Q: What is the starting design, and how does it sit on its target?

A: It is a nanobody against a DUF4783 domain-containing protein from a Bacteroidota bacterium.

Target sequence: MIIFYLAPGDKIKFYMGRVIKYLGVAILLGYGVSIWAEDGLPVLPGEVISAMKSGNASLLARYFNSSIELEIMGKDAIYSKSQAEMIMKDFFSKNSPVNFTVRFEGGPENARYAVGTLATSRGNYRVNILIKDNLIHQLRIDRE

Starting nanobody: EVQLVESGGGLVQAGGSLRLSCVASGIDSRLFVMAWYRQPPGNERDWVATIANRFLVYADSVKGRFTVSRDNAKNTLYLQMNSLEPEDTATYYCWDFQYVIWGQGTLVTVSS

The two are predicted to dock like this:
């Protein structure tokens, strides 16, 4: 299994550029490739992606921390899980999702971060999600 | 075009302090999640600290010594580094998660 890391801001931090792959000789042979590969796994649970795509606020809220910072188009506050669920239900009712595309995932184990585009009946939104311990601690939605 | 420019690096004696700055330009919206990383000579780039509004997280090796902060009016991210050790010698990079972009880095050298 070949796993590529795209380090933030680096062109390609690979044991090699595209190339290494075949000639991936030097990199694959001598370096702790397997250790790095494990660090590159996806951040978002599949159910979070599904919840965003379908506008399912109750499914999404299963992944909310008990106290979550939610910011929707500049209005930022800390909510309980149940309050955030109600806010997201209202958001999805007014902005019916068409698709959700993850654009970036990464970060250290204790501060994992994901960016995606939520396409809705009322346009596209940039969604930023901060994950800790497999729970959403911050969710930000801005008009794209 | 969005750019991040770090500054404030230099040579400092062990036990000393230094404040790094990262200025974001060309942005269309508020800064959101940003981080500091560092790359020691001959080593991999390591995470240092993340700021996301009220959420501040630090690597264990710098906790209690480094403080990340941000001035949204100036679109500037800061790293206050206190009680510096030779092991803190590295090129320090600013990262923005929203724009998926790095700065060019600023070198910090801590002498014994």
């Amino acid at each position: 299994m070949i796993i590529f890391y795209l380090a933030p801001g680096d062109k390609i931090k690979f044991y090699m550029g595209r190339v290494i792959k075949y000639l991936g000789v030097a990199i694959l042979l001598g370096y702790g490739v397997s250790i790095w590969a494990e660090d590159g796994l996806p951040v978002l649970p599949g159910e979070v992606i599904s919840a965003m795509k379908s506008g399912n606020a109750s499914l999404l809220a299963r992944y909310f921390n008990s106290s979550i910072e939610l910011e929707i188009m500049g209005k930022d506050a800390i909510y309980s899980k149940s309050q955030a669920e109600m806010i997201m239900k209202d958001f999805f009712s007014k902005n019916s999702p068409v698709n959700f595309t993850v654009r970036f995932e990464g970060g250290p184990e204790n501060a994992r971060y994901a960016v995606g585009t939520l396409a809705t009946s009322r346009g596209n939104y940039r969604v930023n999600i901060l994950i800790k311990d497999n729970l959403i601690h911050q969710l930000r939605i801005d008009r794209e | 075009e969005v750019q991040l420019v770090e500054s404030g690096g230099g040579l400092v004696q062990a036990g000393g302090s230094l404040r790094l700055s990262c200025v974001a330009s060309g942005i269309d919206s508020r800064l959101f999640v940003m981080a500091w990383y560092r790359q020691p000579p001959g080593n991999e780039r390591d995470w240092v600290a993340t700021i996301a509004n009220r959420f501040l997280v630090y690597a264990d090796s710098v906790k209690g010594r480094f403080t990340v902060s941000r001035d949204n009016a100036k679109n500037t991210l800061y790293l206050q580094m206190n009680s510096l050790e030779p092991e803190d010698t590295a090129t320090y990079y600013c990262w923005d998660f929203q724009y998926v972009i790095w700065g060019q880095g600023t070198l910090v050298t801590v002498s014994s």

Numbering runs sequentially along each chain, not by an antibody scheme. All structures and changes in binding here are predicted rather than measured.

The binder's three loops lie mainly across the target's strands. CDR1 meets target Glu71, Tyr113 and Arg140, CDR2 reaches Glu69, Leu130 and Lys132, and CDR3 rests against Phe104, Tyr113 and Arg126.

Q: What happens with Arg54Gln and Phe55Asp in CDR2?

A: The variant scores below the parent sequence. Binder Arg54 forms a salt bridge with target Glu69 and touches Ile78, while Phe55 lies against target Leu130 and Lys132. The variant has no reliable pose. Losing either the charge pair or the aromatic packing could be responsible.

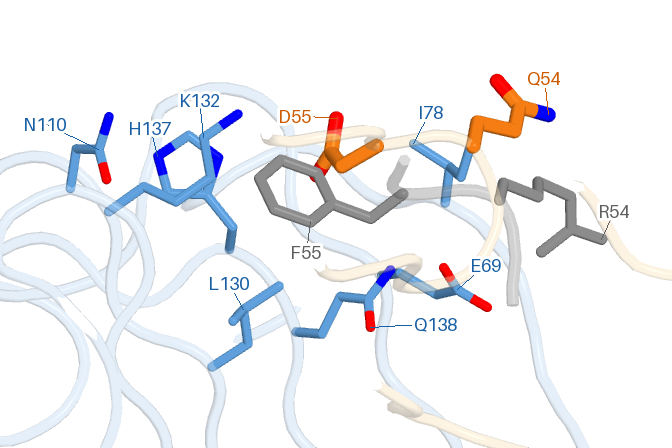
Arg54Gln and Phe55Asp near target Glu69, Ile78, Leu130 and Lys132, with old side chains gray, new ones orange and target residues blue. Each close-up shows one of several predicted models, with close polar atoms joined by dashes; some don't hold up in repeat predictions, and the text doesn't count them.

Q: And Gln98Glu in CDR3?

A: It scores about level, so the parent sequence stays. Glutamate keeps glutamine's contact with target Arg126 and adds salt bridges to Arg126 and Arg140. The cost of stripping water from these charges may cancel the gain.

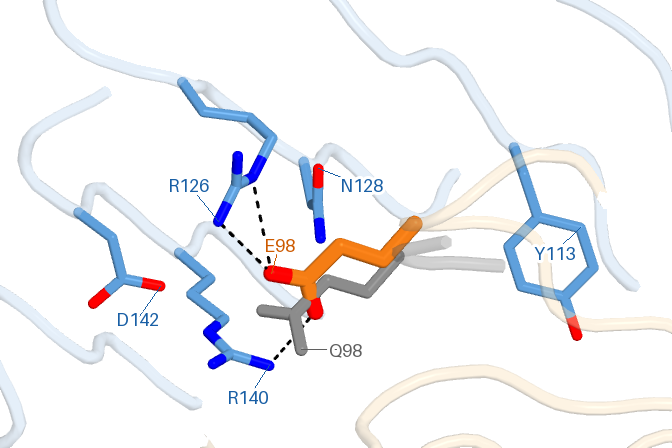
Gln98Glu with target Arg126, Asn128 and Arg140.

Q: What does Arg30Ile do in CDR1?

A: It is computed to be unfavorable. Binder Arg30 pairs with target Glu71, despite lying near the positive Arg140. Isoleucine cannot form that salt bridge, which may be why no dependable pose emerges.

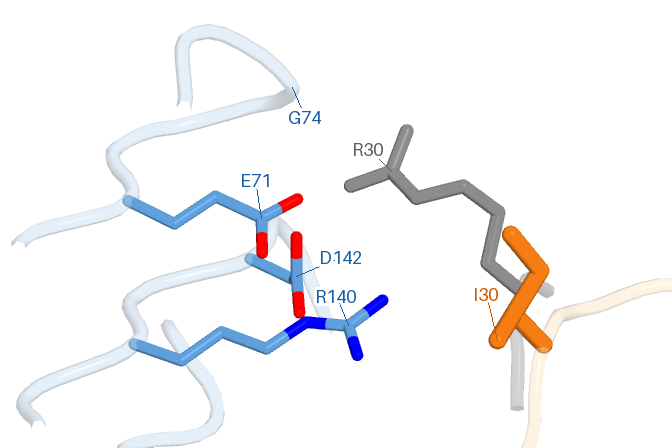
Arg30Ile with target Glu71 and Arg140.

Q: How about Val33Arg in CDR1 with Arg54Gly in CDR2?

A: This pair scores below the parent sequence, and its placement is uncertain. A long, charged side chain replaces the valine against target Tyr113, while glycine gives up the bridge to target Glu69. Their effects cannot be separated.

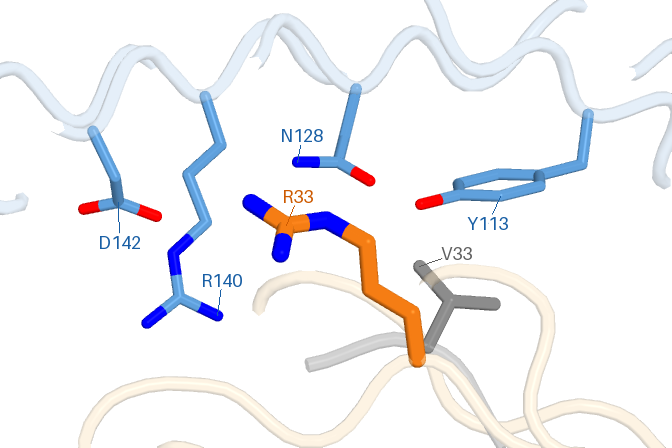
Val33Arg near target Tyr113 and Asn128, with the variant laid onto the parent sequence's pose.

Q: What about Phe32Met in CDR1?

A: The edit is computed to be unfavorable. The binder's ring nestles among target Tyr113, Asn128, Gln138 and Arg140, whereas methionine yields no trustworthy pose. A flat, rigid side chain probably fills this spot better than a flexible one.

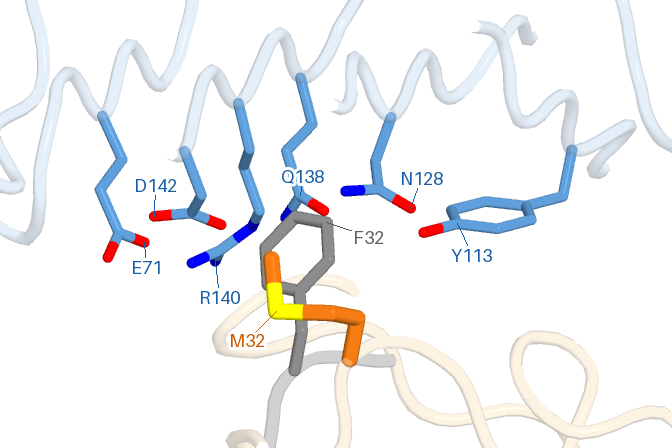
Phe32Met with target Tyr113, Asn128, Gln138 and Arg140.

Q: How does Trp95Phe in CDR3 fare?

A: It is computed to be roughly neutral and is not kept. Tryptophan only grazes target Phe104. Phenylalanine sits more fully against it, and binder Thr50 reaches target Tyr113, but either ring seems to serve.

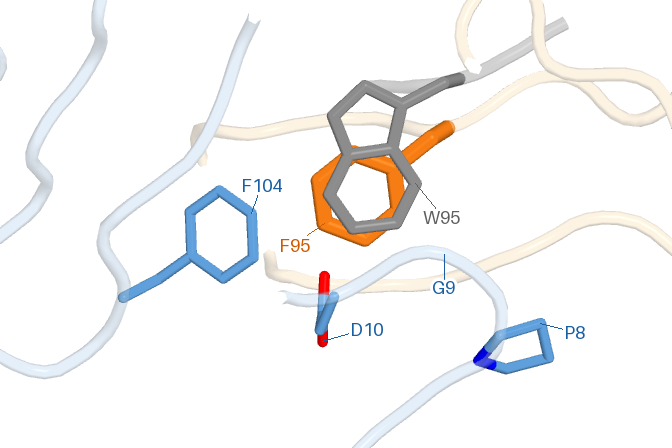
Trp95Phe with target Pro8 and Phe104.

Q: And Val57Ile in CDR2 with Gln98Asp in CDR3?

A: The variant scores on a par with the parent sequence, which stays. As the pose shifts, binder position 57 keeps target Ala111 and trades Asn110 for Leu130. Position 98 leaves target Arg126 to hydrogen-bond with Asn128. These look like even exchanges.

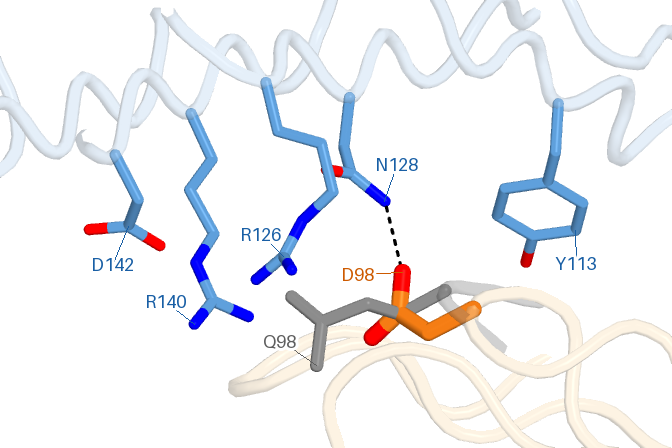
Gln98Asp with target Arg126, Asn128 and Arg140.

Q: What comes of Val33Met in CDR1 with Phe97Ile in CDR3?

A: Together they score about the same as the parent sequence and are set aside. Methionine keeps valine's contact with target Tyr113 and extends to Leu130, while isoleucine holds target Tyr113 but loses Phe104. The binder shifts, and its Phe32 leaves target Gln138, so gains and losses may balance.

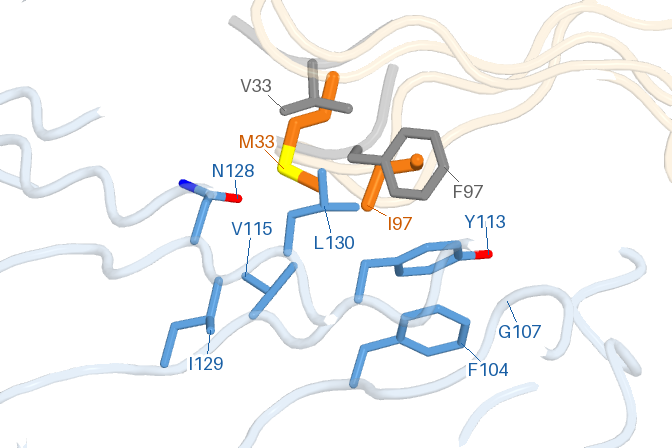
Val33Met and Phe97Ile with target Phe104, Tyr113 and Leu130.

Q: What about Phe97Gly with Gln98Glu, both in CDR3?

A: They are computed to make little difference and are not carried forward. Glycine gives up the ring's packing against target Phe104 and Tyr113, just brushing Val115 and Asn128. Glutamate again bridges to target Arg126 and Arg140, and in the shifted pose binder Tyr37 hydrogen-bonds to target Tyr113. The ring at 97 appears dispensable in this setting.

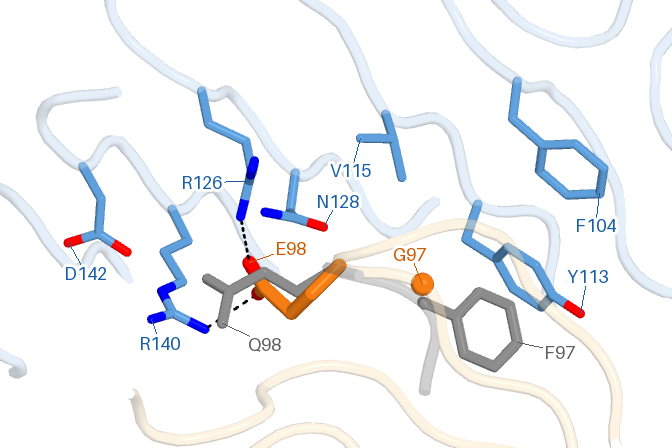
Phe97Gly and Gln98Glu with target Phe104, Tyr113, Arg126 and Arg140.

Q: And Ser29Arg in CDR1 with Phe97Ala in CDR3?

A: This variant scores above the parent sequence and takes its place. Serine scarcely reaches target Arg126, whereas arginine lies against it despite their like charges. Alanine keeps target Tyr113 but loses Phe104, and binder Thr50 gains target Ala111. Arginines can stack, which may help, but this comparison cannot credit either edit alone.

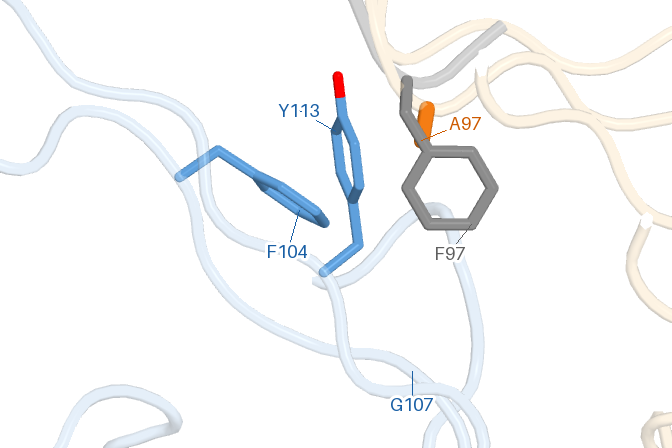
Phe97Ala with target Phe104, Gly107 and Tyr113.

Q: What do Phe32Met in CDR1 and Phe55Val in CDR2 do?

A: The combination is computed to be unfavorable. Methionine retains target Gln138 and Arg140 but loses Tyr113 and Asn128, and valine retains target Leu130 but loses Lys132. Thinner packing is the likely cause. Since Phe32Met scores below the starting design by itself, valine's share is unclear.

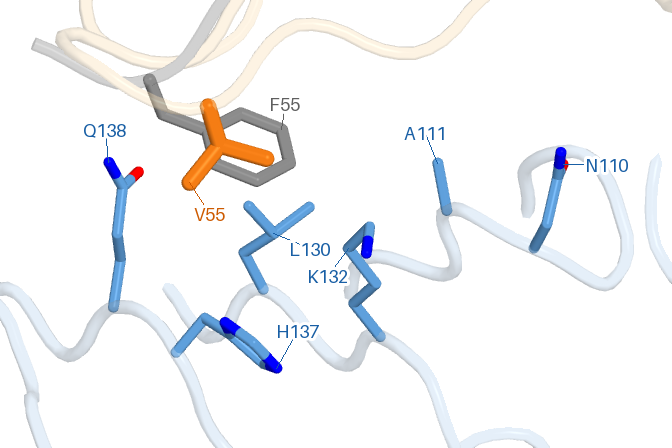
Phe55Val with target Leu130, Lys132 and His137.

Q: How about Val33Tyr in CDR1?

A: It scores roughly even, leaving the parent sequence in place. Tyrosine keeps valine's contact with target Tyr113, adds Ala111 and Leu130, and hydrogen-bonds to the backbone of Ala111. There is apparently room for a ring, though the extra contacts bring no predicted gain.

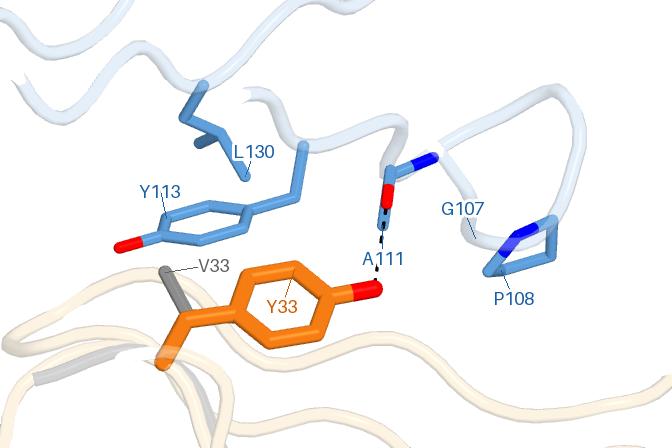
Val33Tyr with target Ala111, Tyr113 and Leu130.

Q: What happens with Arg29Ser in CDR1?

A: The reversal scores below the parent sequence. Serine hydrogen-bonds to target Arg140 but gives up Arg126. Binder Thr50, Phe55 and Val57 also lose touch with target Ala111, Lys132 and Asn110, respectively. Arg29 therefore contributes when Ala97 is present, perhaps by steadying the whole pose.

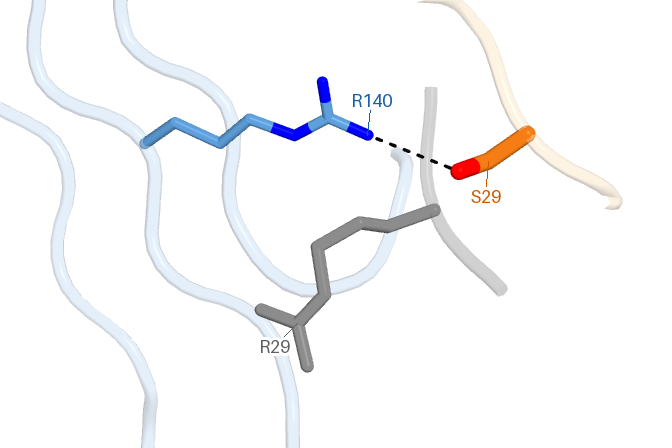
Arg29Ser near target Arg140, with the old binder laid onto the new pose.

Q: And Val100Arg in CDR3?

A: It scores far above the parent sequence and replaces it. Like valine, arginine rests on target Phe104. Elsewhere, binder Gln98 gains a hydrogen bond to target Asn128, binder Phe32 trades target Gln138 for Ile129, and binder Trp95 leaves target Phe104. A positive group against an aromatic ring could form a cation–π interaction, but the contacts do not fully explain so large a change.

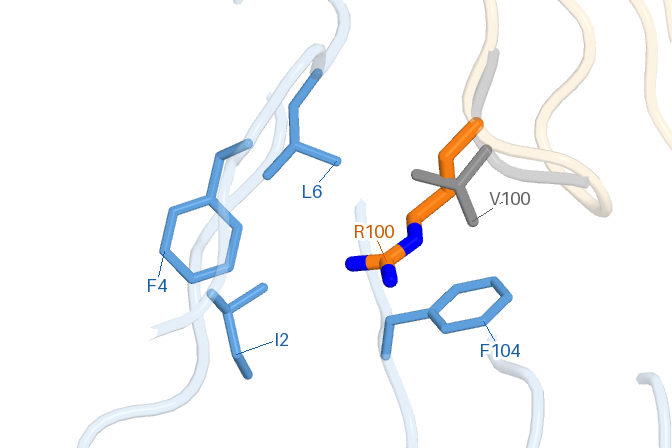
Val100Arg with target Phe4, Leu6 and Phe104.

Q: What about Arg30Asp with Val33Tyr, both in CDR1?

A: The pair is computed to be unfavorable. Binder position 30 keeps its backbone hydrogen bond to target Arg140, but its salt bridge with Glu71 becomes a meeting of negative charges. Tyrosine makes the same contacts as before, while binder Trp95 and Gln98 lose hydrogen bonds to target Tyr113 and Arg126. Val33Tyr alone is neutral in the previous parent sequence, so the charge reversal is the likelier cause.

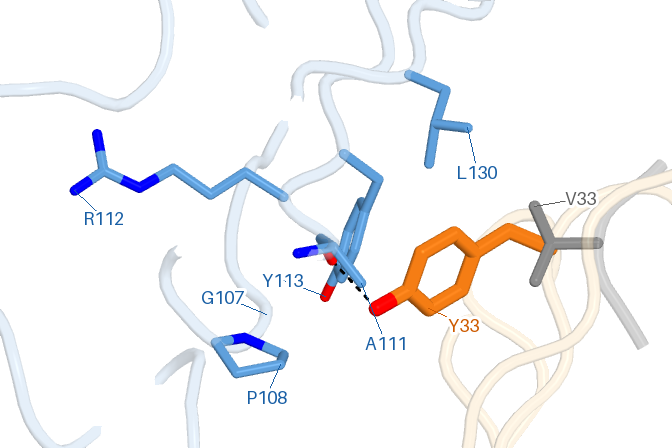
Val33Tyr with target Ala111, Tyr113 and Leu130.

Q: Which design is best overall?

A: The one carrying Ser29Arg, Phe97Ala and Val100Arg. It scores far above the start, with moderate confidence in its predicted interface.

Final nanobody: EVQLVESGGGLVQAGGSLRLSCVASGIDRRLFVMAWYRQPPGNERDWVATIANRFLVYADSVKGRFTVSRDNAKNTLYLQMNSLEPEDTATYYCWDAQYRIWGQGTLVTVSS

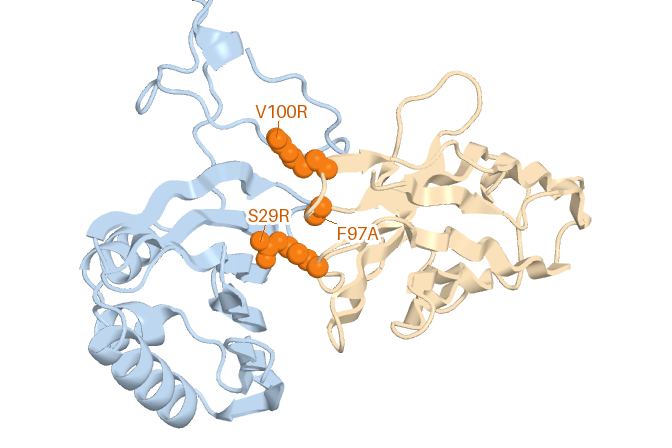
The final complex, with the target pale blue, the binder pale orange and the Ser29Arg, Phe97Ala and Val100Arg side chains as orange spheres.

Q: What does this target want from a binder?

A: The predictions favor arginine at binder position 100 against target Phe104, at 29 against target Arg126, and at 30 opposite target Glu71. They also favor an aromatic ring at binder position 32, beside target Asn128 and Arg140. Binder Arg54, paired with target Glu69, and Phe55, against target Leu130 and Lys132, look worth keeping, although neither is edited alone.

Other binder positions are more forgiving. Position 97 accepts small side chains alongside other edits, and 33 accepts larger uncharged ones. Neither extra bulk at 33 nor an acid at 98 brings a computed gain. The predictions argue against an acidic or hydrophobic replacement at 30, a flexible substitute for the ring at 32, and shortening 29 back to serine.